# Editing a nanobody against D,D-heptose 1,7-bisphosphate phosphatase

Target, the phosphatase from Ignavibacteria (possibly one domain of it): MKPSSRALFLDRDGTINEEVHFLSSPNEVRLIPGSAKAIREARQHGYKVFIITNQSGIARGYLTEIDLHHVHKRLLHLLAEEEAFIDDIYYCPHHPEAGIPPLNTVCPCRKPKPGMLLKAQEEHGVDLSQSFVIGDRIIDIETGHNAGARSILVLTGYGTTERSQLETSPTAKPEYIAQNLLDAVRYILSLNHQTNRENP

Starting binder, a 120-residue nanobody: QVQLQESGGGLVQPGGSLRLSCAASGSIGRFIAMGWYRQDPGKGRELVALITDGGRTIYAGSVKGRFTISRDNAKNTVYLEMSSLKPEDTAVYYCNAVLLSRYDDRKDFWGQGTQVTVSS

Predicted complex (target, then binder):
């Protein structure tokens, strides 16, 4: 198969919405300012936009997949109010040590493994080498590296703490460190402007 | 270096009460959740109760209304008030704390366990 689209793969908590740890109810969903605008701008410039998220709270018994569905429905609603749309949502419900069978298992999908990106490539025809992973944790950077994608760290959520660890990390460095998702997207779009001065 | 120490287990009659405590040491923690699991011999651990650093609580259905979890962030201590105890509550109870790990999304620490026995 020939990949034909570029994509942004966004972490959910701490990148799109405020981190509240084991988010389990629609009424807890709060967008980080600028997130909807970032997603809208990326899509306006031809990027598909996906969410990739570790949700070990499901394995731990803290929430159900039905709870997660309601959380995601609310998140998508808040984004749509600002004309921002997500092409698909991928989540990992597993944890290798914590929780209940069958979810307390080693899996291919839990970040920093690239399984969610590989699934999006298969299902949506994404060119991972032209795509970015954007998140607030070093595991997001590693996920991008492990999938052959580019990566950006945002300083929302845990990003400031994670940045202080980068100098001593054996992990590949992010291409850019952005203040927030909007800054990350605008960096990405500026790369296209530099390579084509006559682009609209 | 994180260590969790449970206390408060023991033998109690049906209908009785116990209070479990779990104190964390060695942590300069961002414990995002603390809680209690229990385990019957030969079975996996099951969640009993959880409390997040923001105070949200979750209980297993079998203990709702009988058990109360609480947390003292200043002491890095989690408590489980158990009332109306039943023989089915007999198990080893393990304290659990979840820390945000640099290289893992979440890292779990476990105590050594404390026996709760409910028998007539």
């Amino acid at each position: 198969m020939k990949p034909s689209s570029r994509a942004l793969f966004l972490d959910r908590d701490g990148t799109i919405n405020e981190e509240v740890h084991f988010l389990s109810s629609p009424n807890e969903v709060r967008l980080i300012p600028g997130s909807a605008k970032a997603i809208r701008e990326a899509r306006q410039h031809g990027y598909k936009v996906f969410i990739i998220t570790n949700q070990s709270g499901i394995a731990r018994g803290y929430l159900t997949e039905i709870d997660l569905h309601h959380v995601h429905k609310r998140l998508l609603h808040l984004l749509a109010e600002e004309e921002a749309f997500i092409d698909d949502i991928y989540y990992c419900p597993h944890h290798p040590e914590a929780g209940i069978p069958p979810l307390n298992t080693v899996c291919p999908c839990r970040k920093p493994k690239p399984g969610m990106l590989l699934k999006a490539q298969e299902e949506h025809g994404v060119d991972l080498s032209q795509s970015f992973v954007i998140g607030d944790r070093i595991i997001d950077i590693e996920t991008g590296h492990n999938a052959g994608a580019r990566s950006i760290l945002v300083l929302t959520g845990y990003g400031t703490t994670e940045r202080s660890q980068l100098e001593t990390s054996p992990t590949a460095k992010p291409e850019y460190i952005a203040q927030n998702l909007l800054d990350a997207v605008r960096y990405i779009l500026s790369l296209n402007h530099q390579t084509n001065r006559e682009n609209p | 270096q994180v260590q969790l120490q449970e206390s408060g287990g023991g033998l109690v009659q049906p209908g009785g009460s116990l209070r479990l405590s779990c104190a964390a040491s060695g942590s300069i923690g961002r414990f995002i959740a603390m809680g209690w699991y229990r385990q019957d011999p030969g079975k996996g651990r099951e969640l009993v109760a959880l409390i997040t650093d923001g105070g949200r609580t979750i209980y297993a259905g079998s203990v709702k209304g009988r058990f109360t979890i609480s947390r003292d962030n200043a002491k890095n201590t989690v408590y489980l008030e158990m009332s109306s105890l039943k023989p089915e509550d007999t198990a080893v109870y393990y304290c659990n704390a979840v820390l945000l790990s640099r290289y893992d999304d979440r890292k779990d620490f476990w105590g050594q366990g404390t026996q709760v026995t409910v028998s007539s």

Residues are numbered sequentially along each chain, without an antibody scheme. All structures were computed models, and all binding outcomes were predicted from them rather than measured.

The site combined loops and helices, with aromatic side chains (target H21, F22, Y62 and Y158) and two arginines (target R60 and R137). At the start, the binder's CDR1 loop rested on target H21 and F22. CDR2 hydrogen-bonded to the same target loop and, with framework residue L47, covered target Y62. CDR3 formed salt bridges with both arginines and reached target Y158 and Q165. The starting design served as the first running best.

## Round 1: I32T

With I32T, predicted binding stayed about where it was. In CDR1, I32 had lain against target H21 and F22, whereas the smaller, more polar threonine only grazed target H21 and Y158. New contacts elsewhere may have offset the loss: binder R102 met target I138, and the backbone of binder R106 bonded to target H95. The edit was not kept.

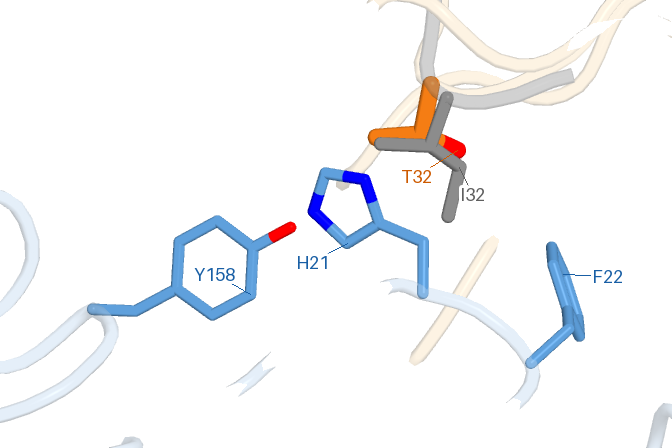
I32T is shown with the old side chain in gray, the new one in orange, and target H21, F22 and Y158 in blue. In every panel, a dashed line is a polar contact in that particular model; the text counts only contacts that most of the models share.

## Round 2: L100Q+D105L

In terms of predicted binding, L100Q+D105L made the binder inferior to the running best. In CDR3, L100 had rested on target R137 and Y158, while D105 formed a salt bridge with target R137 and touched target I139. The variant could not be placed reliably. Making a hydrophobic contact polar and removing a complementary charge could each have contributed.

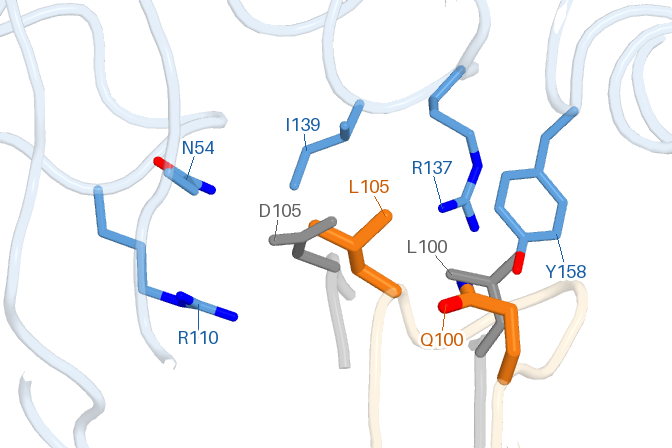
L100Q+D105L is shown with target N54, R110, R137, I139 and Y158.

## Round 3: A33Y+L50Y

Swapped into the running best, A33Y+L50Y severely impaired modelled binding. A33 in CDR1 had contacted target F22, and L50 in CDR2 had contacted target Y62. No dependable pose emerged. There may have been too little room for tyrosine against these rings, although neither edit was tested alone.

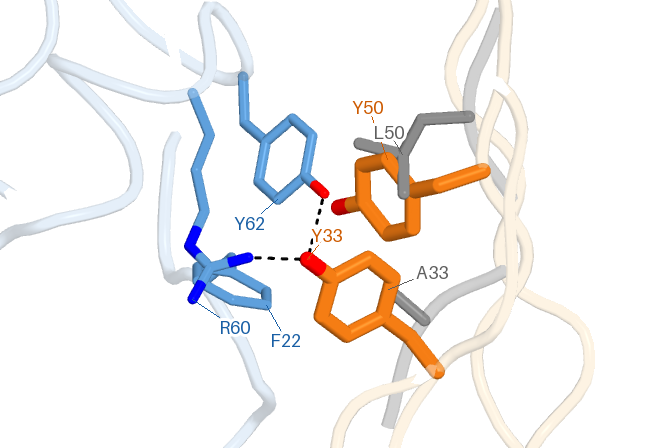
A33Y+L50Y is shown with target F22, R60 and Y62.

## Round 4: I58W+D104Y

Predicted binding went down with I58W+D104Y. I58 in CDR2 had leaned on target Y62, while D104 in CDR3 only brushed target R137 and I139. Both replacements added large rings that may have been hard to accommodate, but the variant's placement was too uncertain to show a cause.

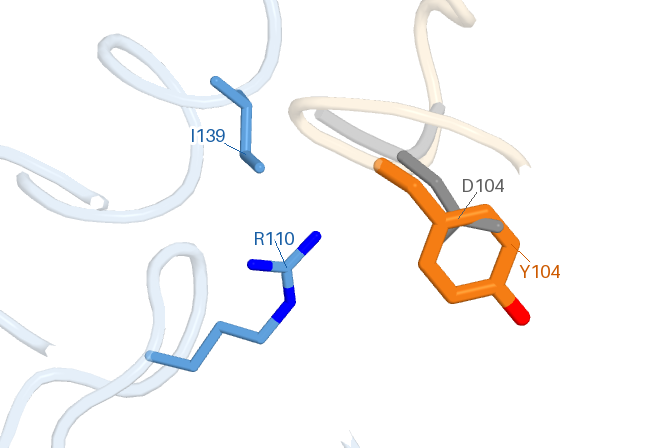
D104Y is shown with target R110 and I139.

## Round 5: R56N+D108Y

R56N+D108Y was predicted to make the binder far inferior to the running best. R56 in CDR2 had hydrogen-bonded to target S24 and the backbone of target F22, and D108 in CDR3 had formed a salt bridge with target R60. The new contacts could not be established. Asparagine lacks arginine's reach and tyrosine lacks aspartate's charge, so either edit may have removed an anchor.

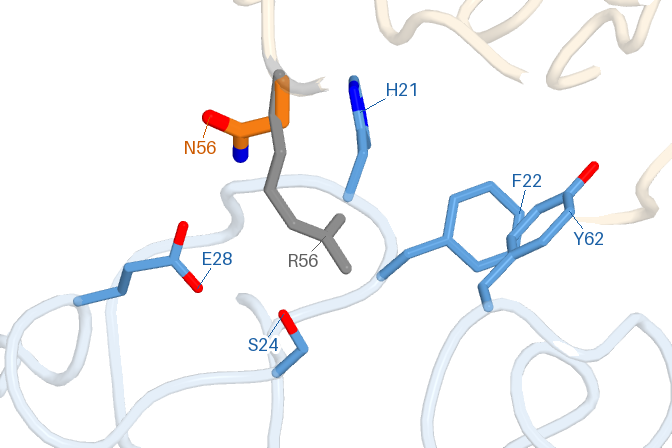
R56N is shown with target H21, F22, S24, E28 and Y62, with the variant laid onto the earlier design's pose.

## Round 6: R102N+D104R

Introduced into the running best, R102N+D104R left computed binding essentially unaltered. In CDR3, R102 had hydrogen-bonded to target Q165 and T168; asparagine retained a bond and close contact with Q165 alone. Binder R104 gained a bond to target R137 through its backbone, an interaction that needs no particular side-chain charge. These changes may have balanced, and neither edit was kept.

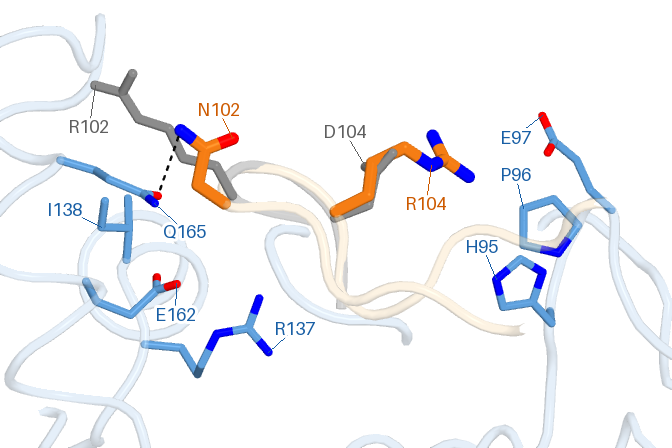
R102N+D104R is shown with target residues including E97, R137, I138, E162 and Q165.

## Round 7: R102S

With R102S, predicted binding went up sharply. Serine gave up the arginine's bonds to target Q165 and T168, instead sitting against target I138 and hydrogen-bonding to target E162. Binder R106 gained a salt bridge with target E19 and used its backbone to bond to target R60 and H95, while binder I58 lost contact with target Y62.

A short, polar side chain plausibly let CDR3 settle more favorably. Contact with target I138 was probably insufficient by itself, having appeared in round 1 without a net gain. The R102S design became the running best.

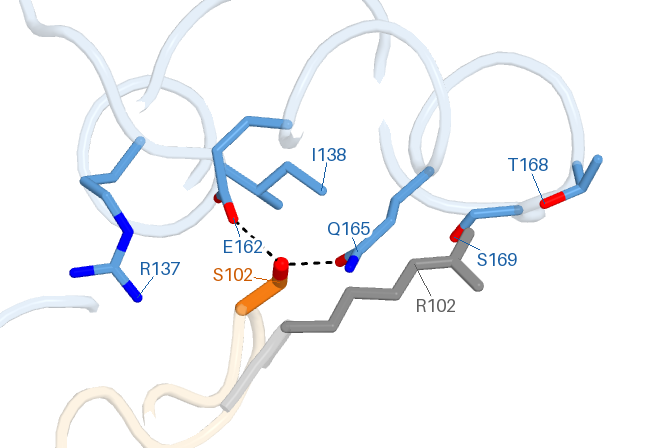
R102S is shown with target R137, I138, E162, Q165, T168 and S169.

## Round 8: I32V+R106Y

For modelled binding, I32V+R106Y left the binder behind the running best. Valine in CDR1 still touched target H21 but no longer reached target F22. In CDR3, Y106 stayed against target F22 and bonded to target H21, but lost the links to target E19, R60 and H95. The bond from binder D53 to target H21 also disappeared. These losses may have outweighed relief of the repulsion between binder R106 and target R137.

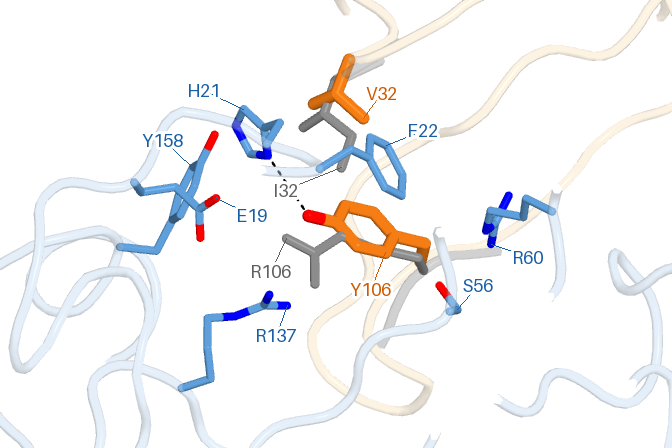
I32V+R106Y is shown with target residues including E19, H21, F22, R60 and R137.

## Round 9: D104T+R106Y

Placed in the running best, D104T+R106Y weakened predicted binding. Threonine preserved the backbone bond that binder D104 now made to target R110. Binder Y106 retained only the contact with target F22, and binder D53 again lost target H21. New backbone bonds from CDR3 to target R137 and I139 apparently did not compensate.

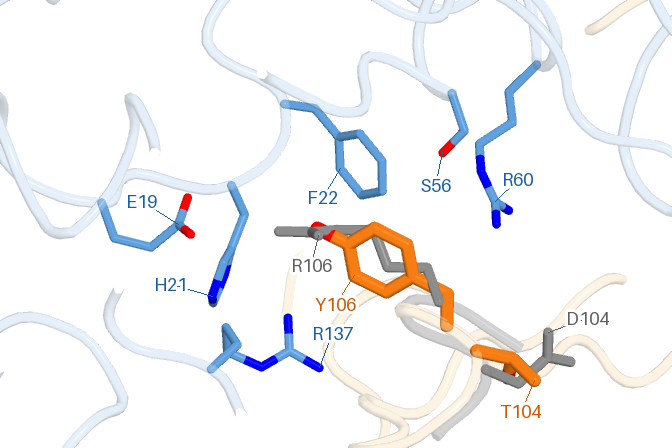
D104T+R106Y is shown with target E19, H21, F22, S56, R60 and R137.

## Round 10: D53P

Computed binding fell with D53P. The CDR2 aspartate had hydrogen-bonded to target H21, whereas proline made no lasting contact with the target. The missing bond, or proline's restriction of the backbone, could explain the decline, which came despite binder I58 regaining target Y62.

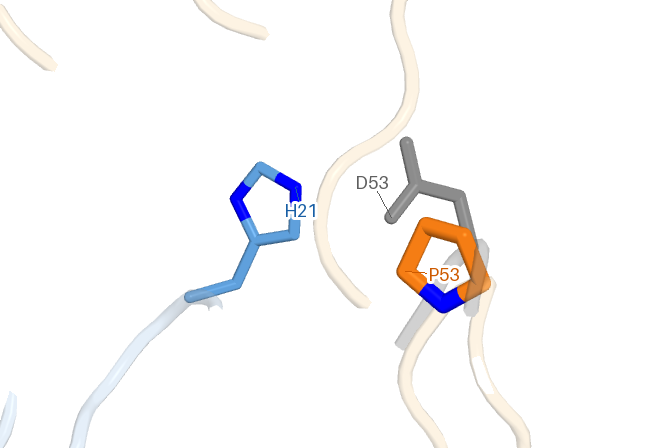
D53P is shown with target H21.

## Round 11: D53T+L100P

D53T+L100P yielded a binder predicted to be much poorer than the running best. Binder D53 had bonded to target H21, and binder L100 had covered target R137 and Y158. Disturbing CDR2 and CDR3 together may have removed too much support, but without a trustworthy pose or separate tests, neither edit could be singled out.

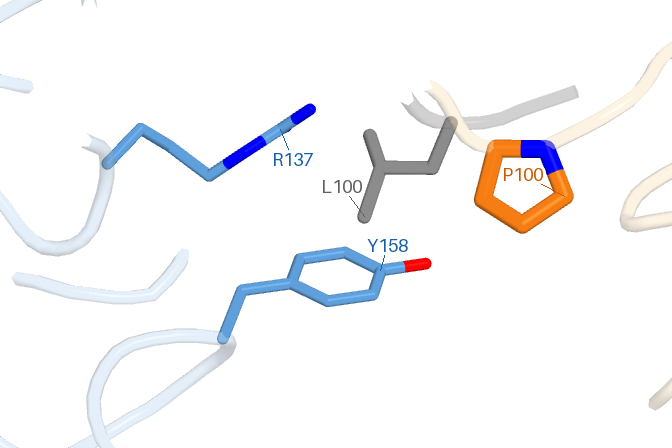
L100P is shown with target R137 and Y158.

## Round 12: I32Y+D108Q

Built into the running best, I32Y+D108Q greatly reduced expected binding. Tyrosine added bulk where binder I32 had met target H21 and F22, and glutamine removed the charge that paired with target R60. The variant's position was unresolved. As in round 5, a large decline accompanied the loss of binder D108, suggesting that its salt bridge mattered, though both rounds included a second edit.

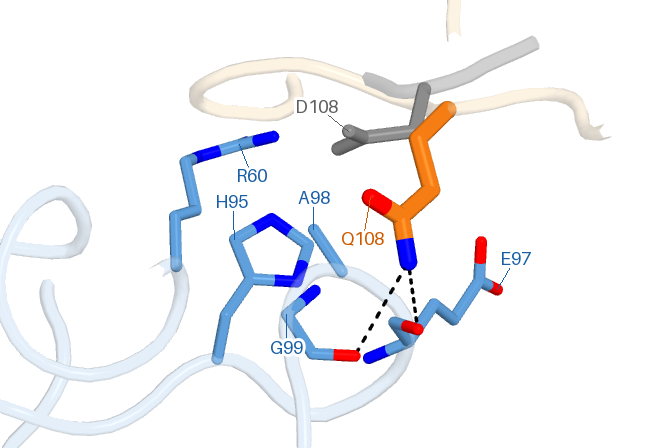
D108Q is shown with target R60, H95, E97, A98 and G99.

## Round 13: R56G+Y103H

With R56G+Y103H, predicted binding dropped steeply. In the running best, binder R56 bonded to the backbone of target H21 and F22 and formed a salt bridge with target E28; glycine held none of these. In CDR3, histidine replaced the tyrosine's glancing contacts with a hydrogen bond to target E142. The contacts pointed to loss of the arginine as the likelier cause, but the edits were not separated.

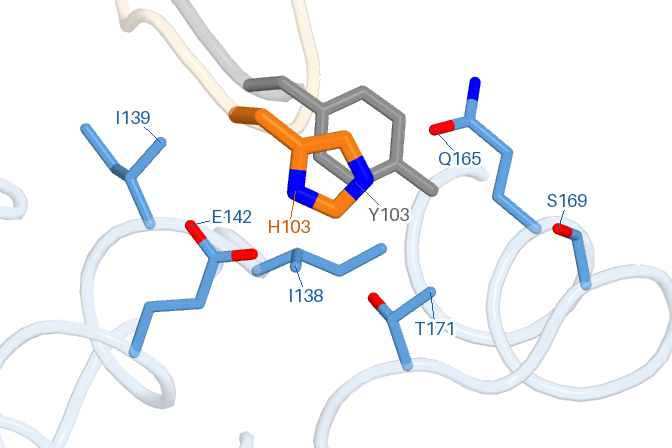
Y103H is shown with target I138, I139, E142, Q165, S169 and T171.

## Round 14: R106Y

In predicted binding, R106Y alone made the binder far inferior to the running best. Tyrosine stayed against target F22 but lost the salt bridge to target E19 and the backbone bonds to target R60 and H95. Binder D53 also let go of target H21. In this setting, the arginine's polar contacts seemed worth more than the cost of sitting near the positive target R137.

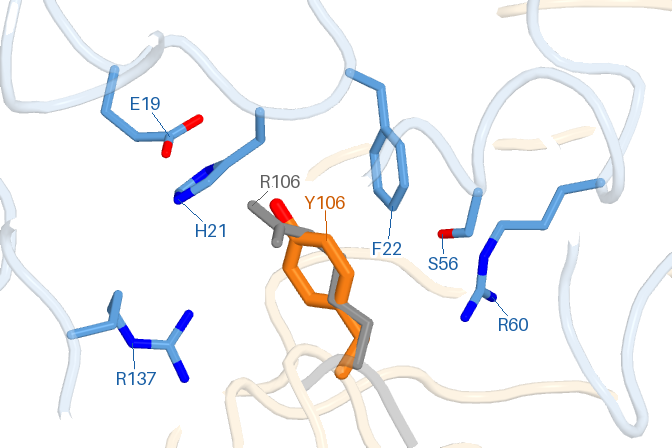
R106Y is shown with target E19, H21, F22, S56, R60 and R137.

## Round 15: S101A

Swapped into the running best, S101A impaired modelled binding. This CDR3 position bonded to target R137 through its backbone both before and after, so its direct contact did not explain the result. Binder R106 lost its backbone bond to target R60, hinting that the serine hydroxyl helped shape the loop.

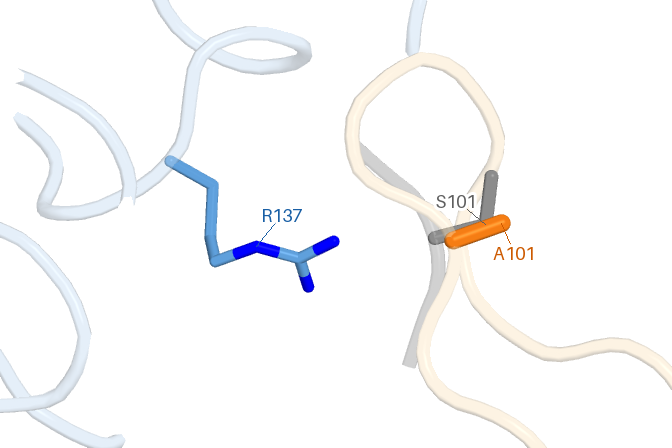
S101A is shown with target R137.

## Round 16: S102L

Predicted binding declined with S102L. Leucine rested on target Q165, giving up serine's contact with target I138 and its bond to target E162. Binder D105 gained a salt bridge with target R110, but binder R106 lost its bond to target R60. Arginine, asparagine and leucine had all engaged target Q165, which suggested that serine's small size and hydroxyl suited it to a more favorable spot.

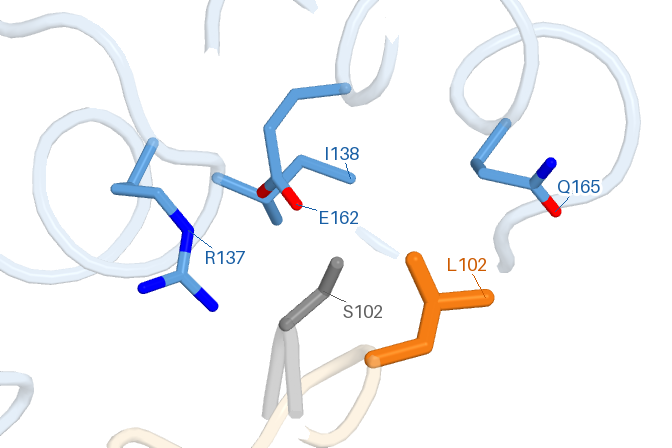
S102L is shown with target R137, I138, E162 and Q165.

## Round 17: L100P+R106Y

L100P+R106Y was predicted to make the binder superior to the running best. Binder P100 kept the contact with target Y158 but not R137, and binder Y106 lay against target H21 and F22 in place of the arginine's polar network. Binder D53 lost its bond to target H21, and binder R56 lost its bonds to the backbone of target H21 and F22. The framework, however, became more engaged: binder Y37 met target A98, binder L47 met target G61, and binder R45 bonded backbone to backbone with target G99.

R106Y alone had fared very poorly, as had L100P alongside D53T. Proline may have constrained CDR3 into a shape that suited the tyrosine and brought the framework closer. Both edits were carried forward into the running best.

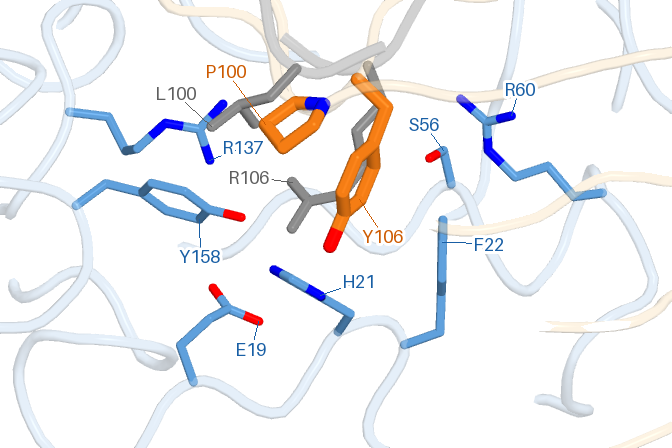
L100P+R106Y is shown with target residues including E19, H21, F22, R137 and Y158.

## Round 18: S101G

Added to the running best, S101G severely weakened computed binding. The backbone bond to target R137 survived, but the framework contacts with target A98 and G99 vanished, as did the contact of binder S102 with target I138. Glycine's flexibility may have loosened CDR3. Together with S101A, this suggested a structural role for the serine side chain, and the edit was not kept.

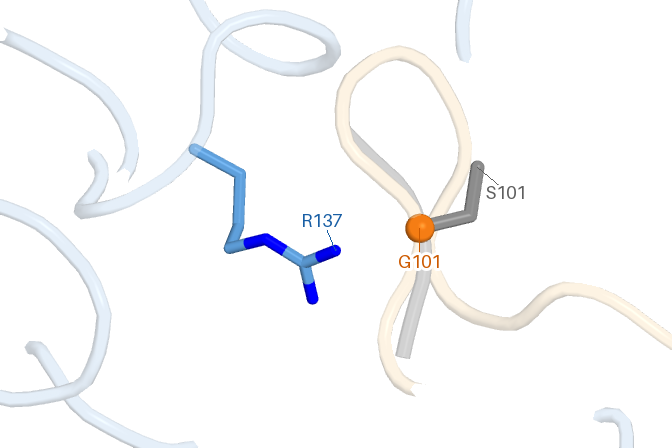
S101G is shown with target R137.

## The final design and what the target favors

The best design overall came from round 17 and carried L100P+R102S+R106Y: QVQLQESGGGLVQPGGSLRLSCAASGSIGRFIAMGWYRQDPGKGRELVALITDGGRTIYAGSVKGRFTISRDNAKNTVYLEMSSLKPEDTAVYYCNAVLPSSYDDYKDFWGQGTQVTVSS

Its predicted binding was far better than that of the starting design, with moderate confidence in the modelled interface.

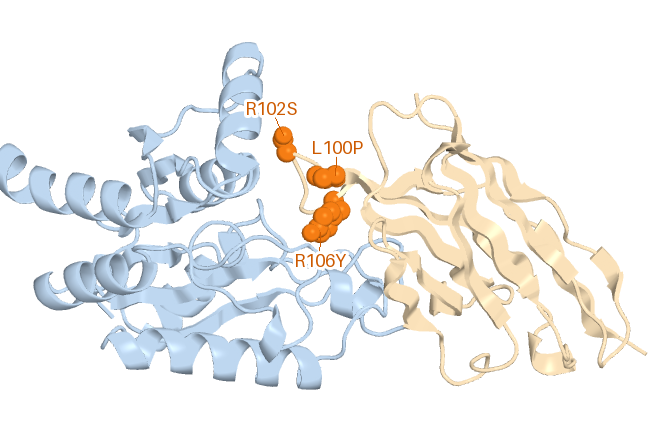
The final complex is shown with the target in pale blue, the binder in pale orange, and side chains that differ from the start as orange spheres.

The predictions favored an acidic CDR3 facing the target's arginines. In the final model, binder D104 and D105 paired with target R110, and binder D108 paired with target R60, while the backbone at binder positions 101, 104 and 105 held target R137. Serine was preferred at binder position 102, beside target I138 and E162, and at 101, probably for loop shape. Binder P100 and Y106 were favored as a pair, covering target Y158, H21 and F22; with leucine at 100, arginine was preferred at 106.

Around this core, the models favored moderately sized hydrophobic side chains against the target's rings, with binder I32 on target H21 and binder L47, L50 and I58 on target Y62. Binder R56 supplied a long polar side chain reaching target S24, and framework residues Y37, R45 and W110 extended the interface to target E97 through G99.

The predictions argued against larger residues at binder position 102, alanine or glycine at 101, proline at 53, and tyrosine at 106 without proline at 100. Less directly, since the evidence came from paired edits, they discouraged bulky aromatics at binder positions 32, 33, 50 and 58, and removal of the charges at 56, 105 and 108.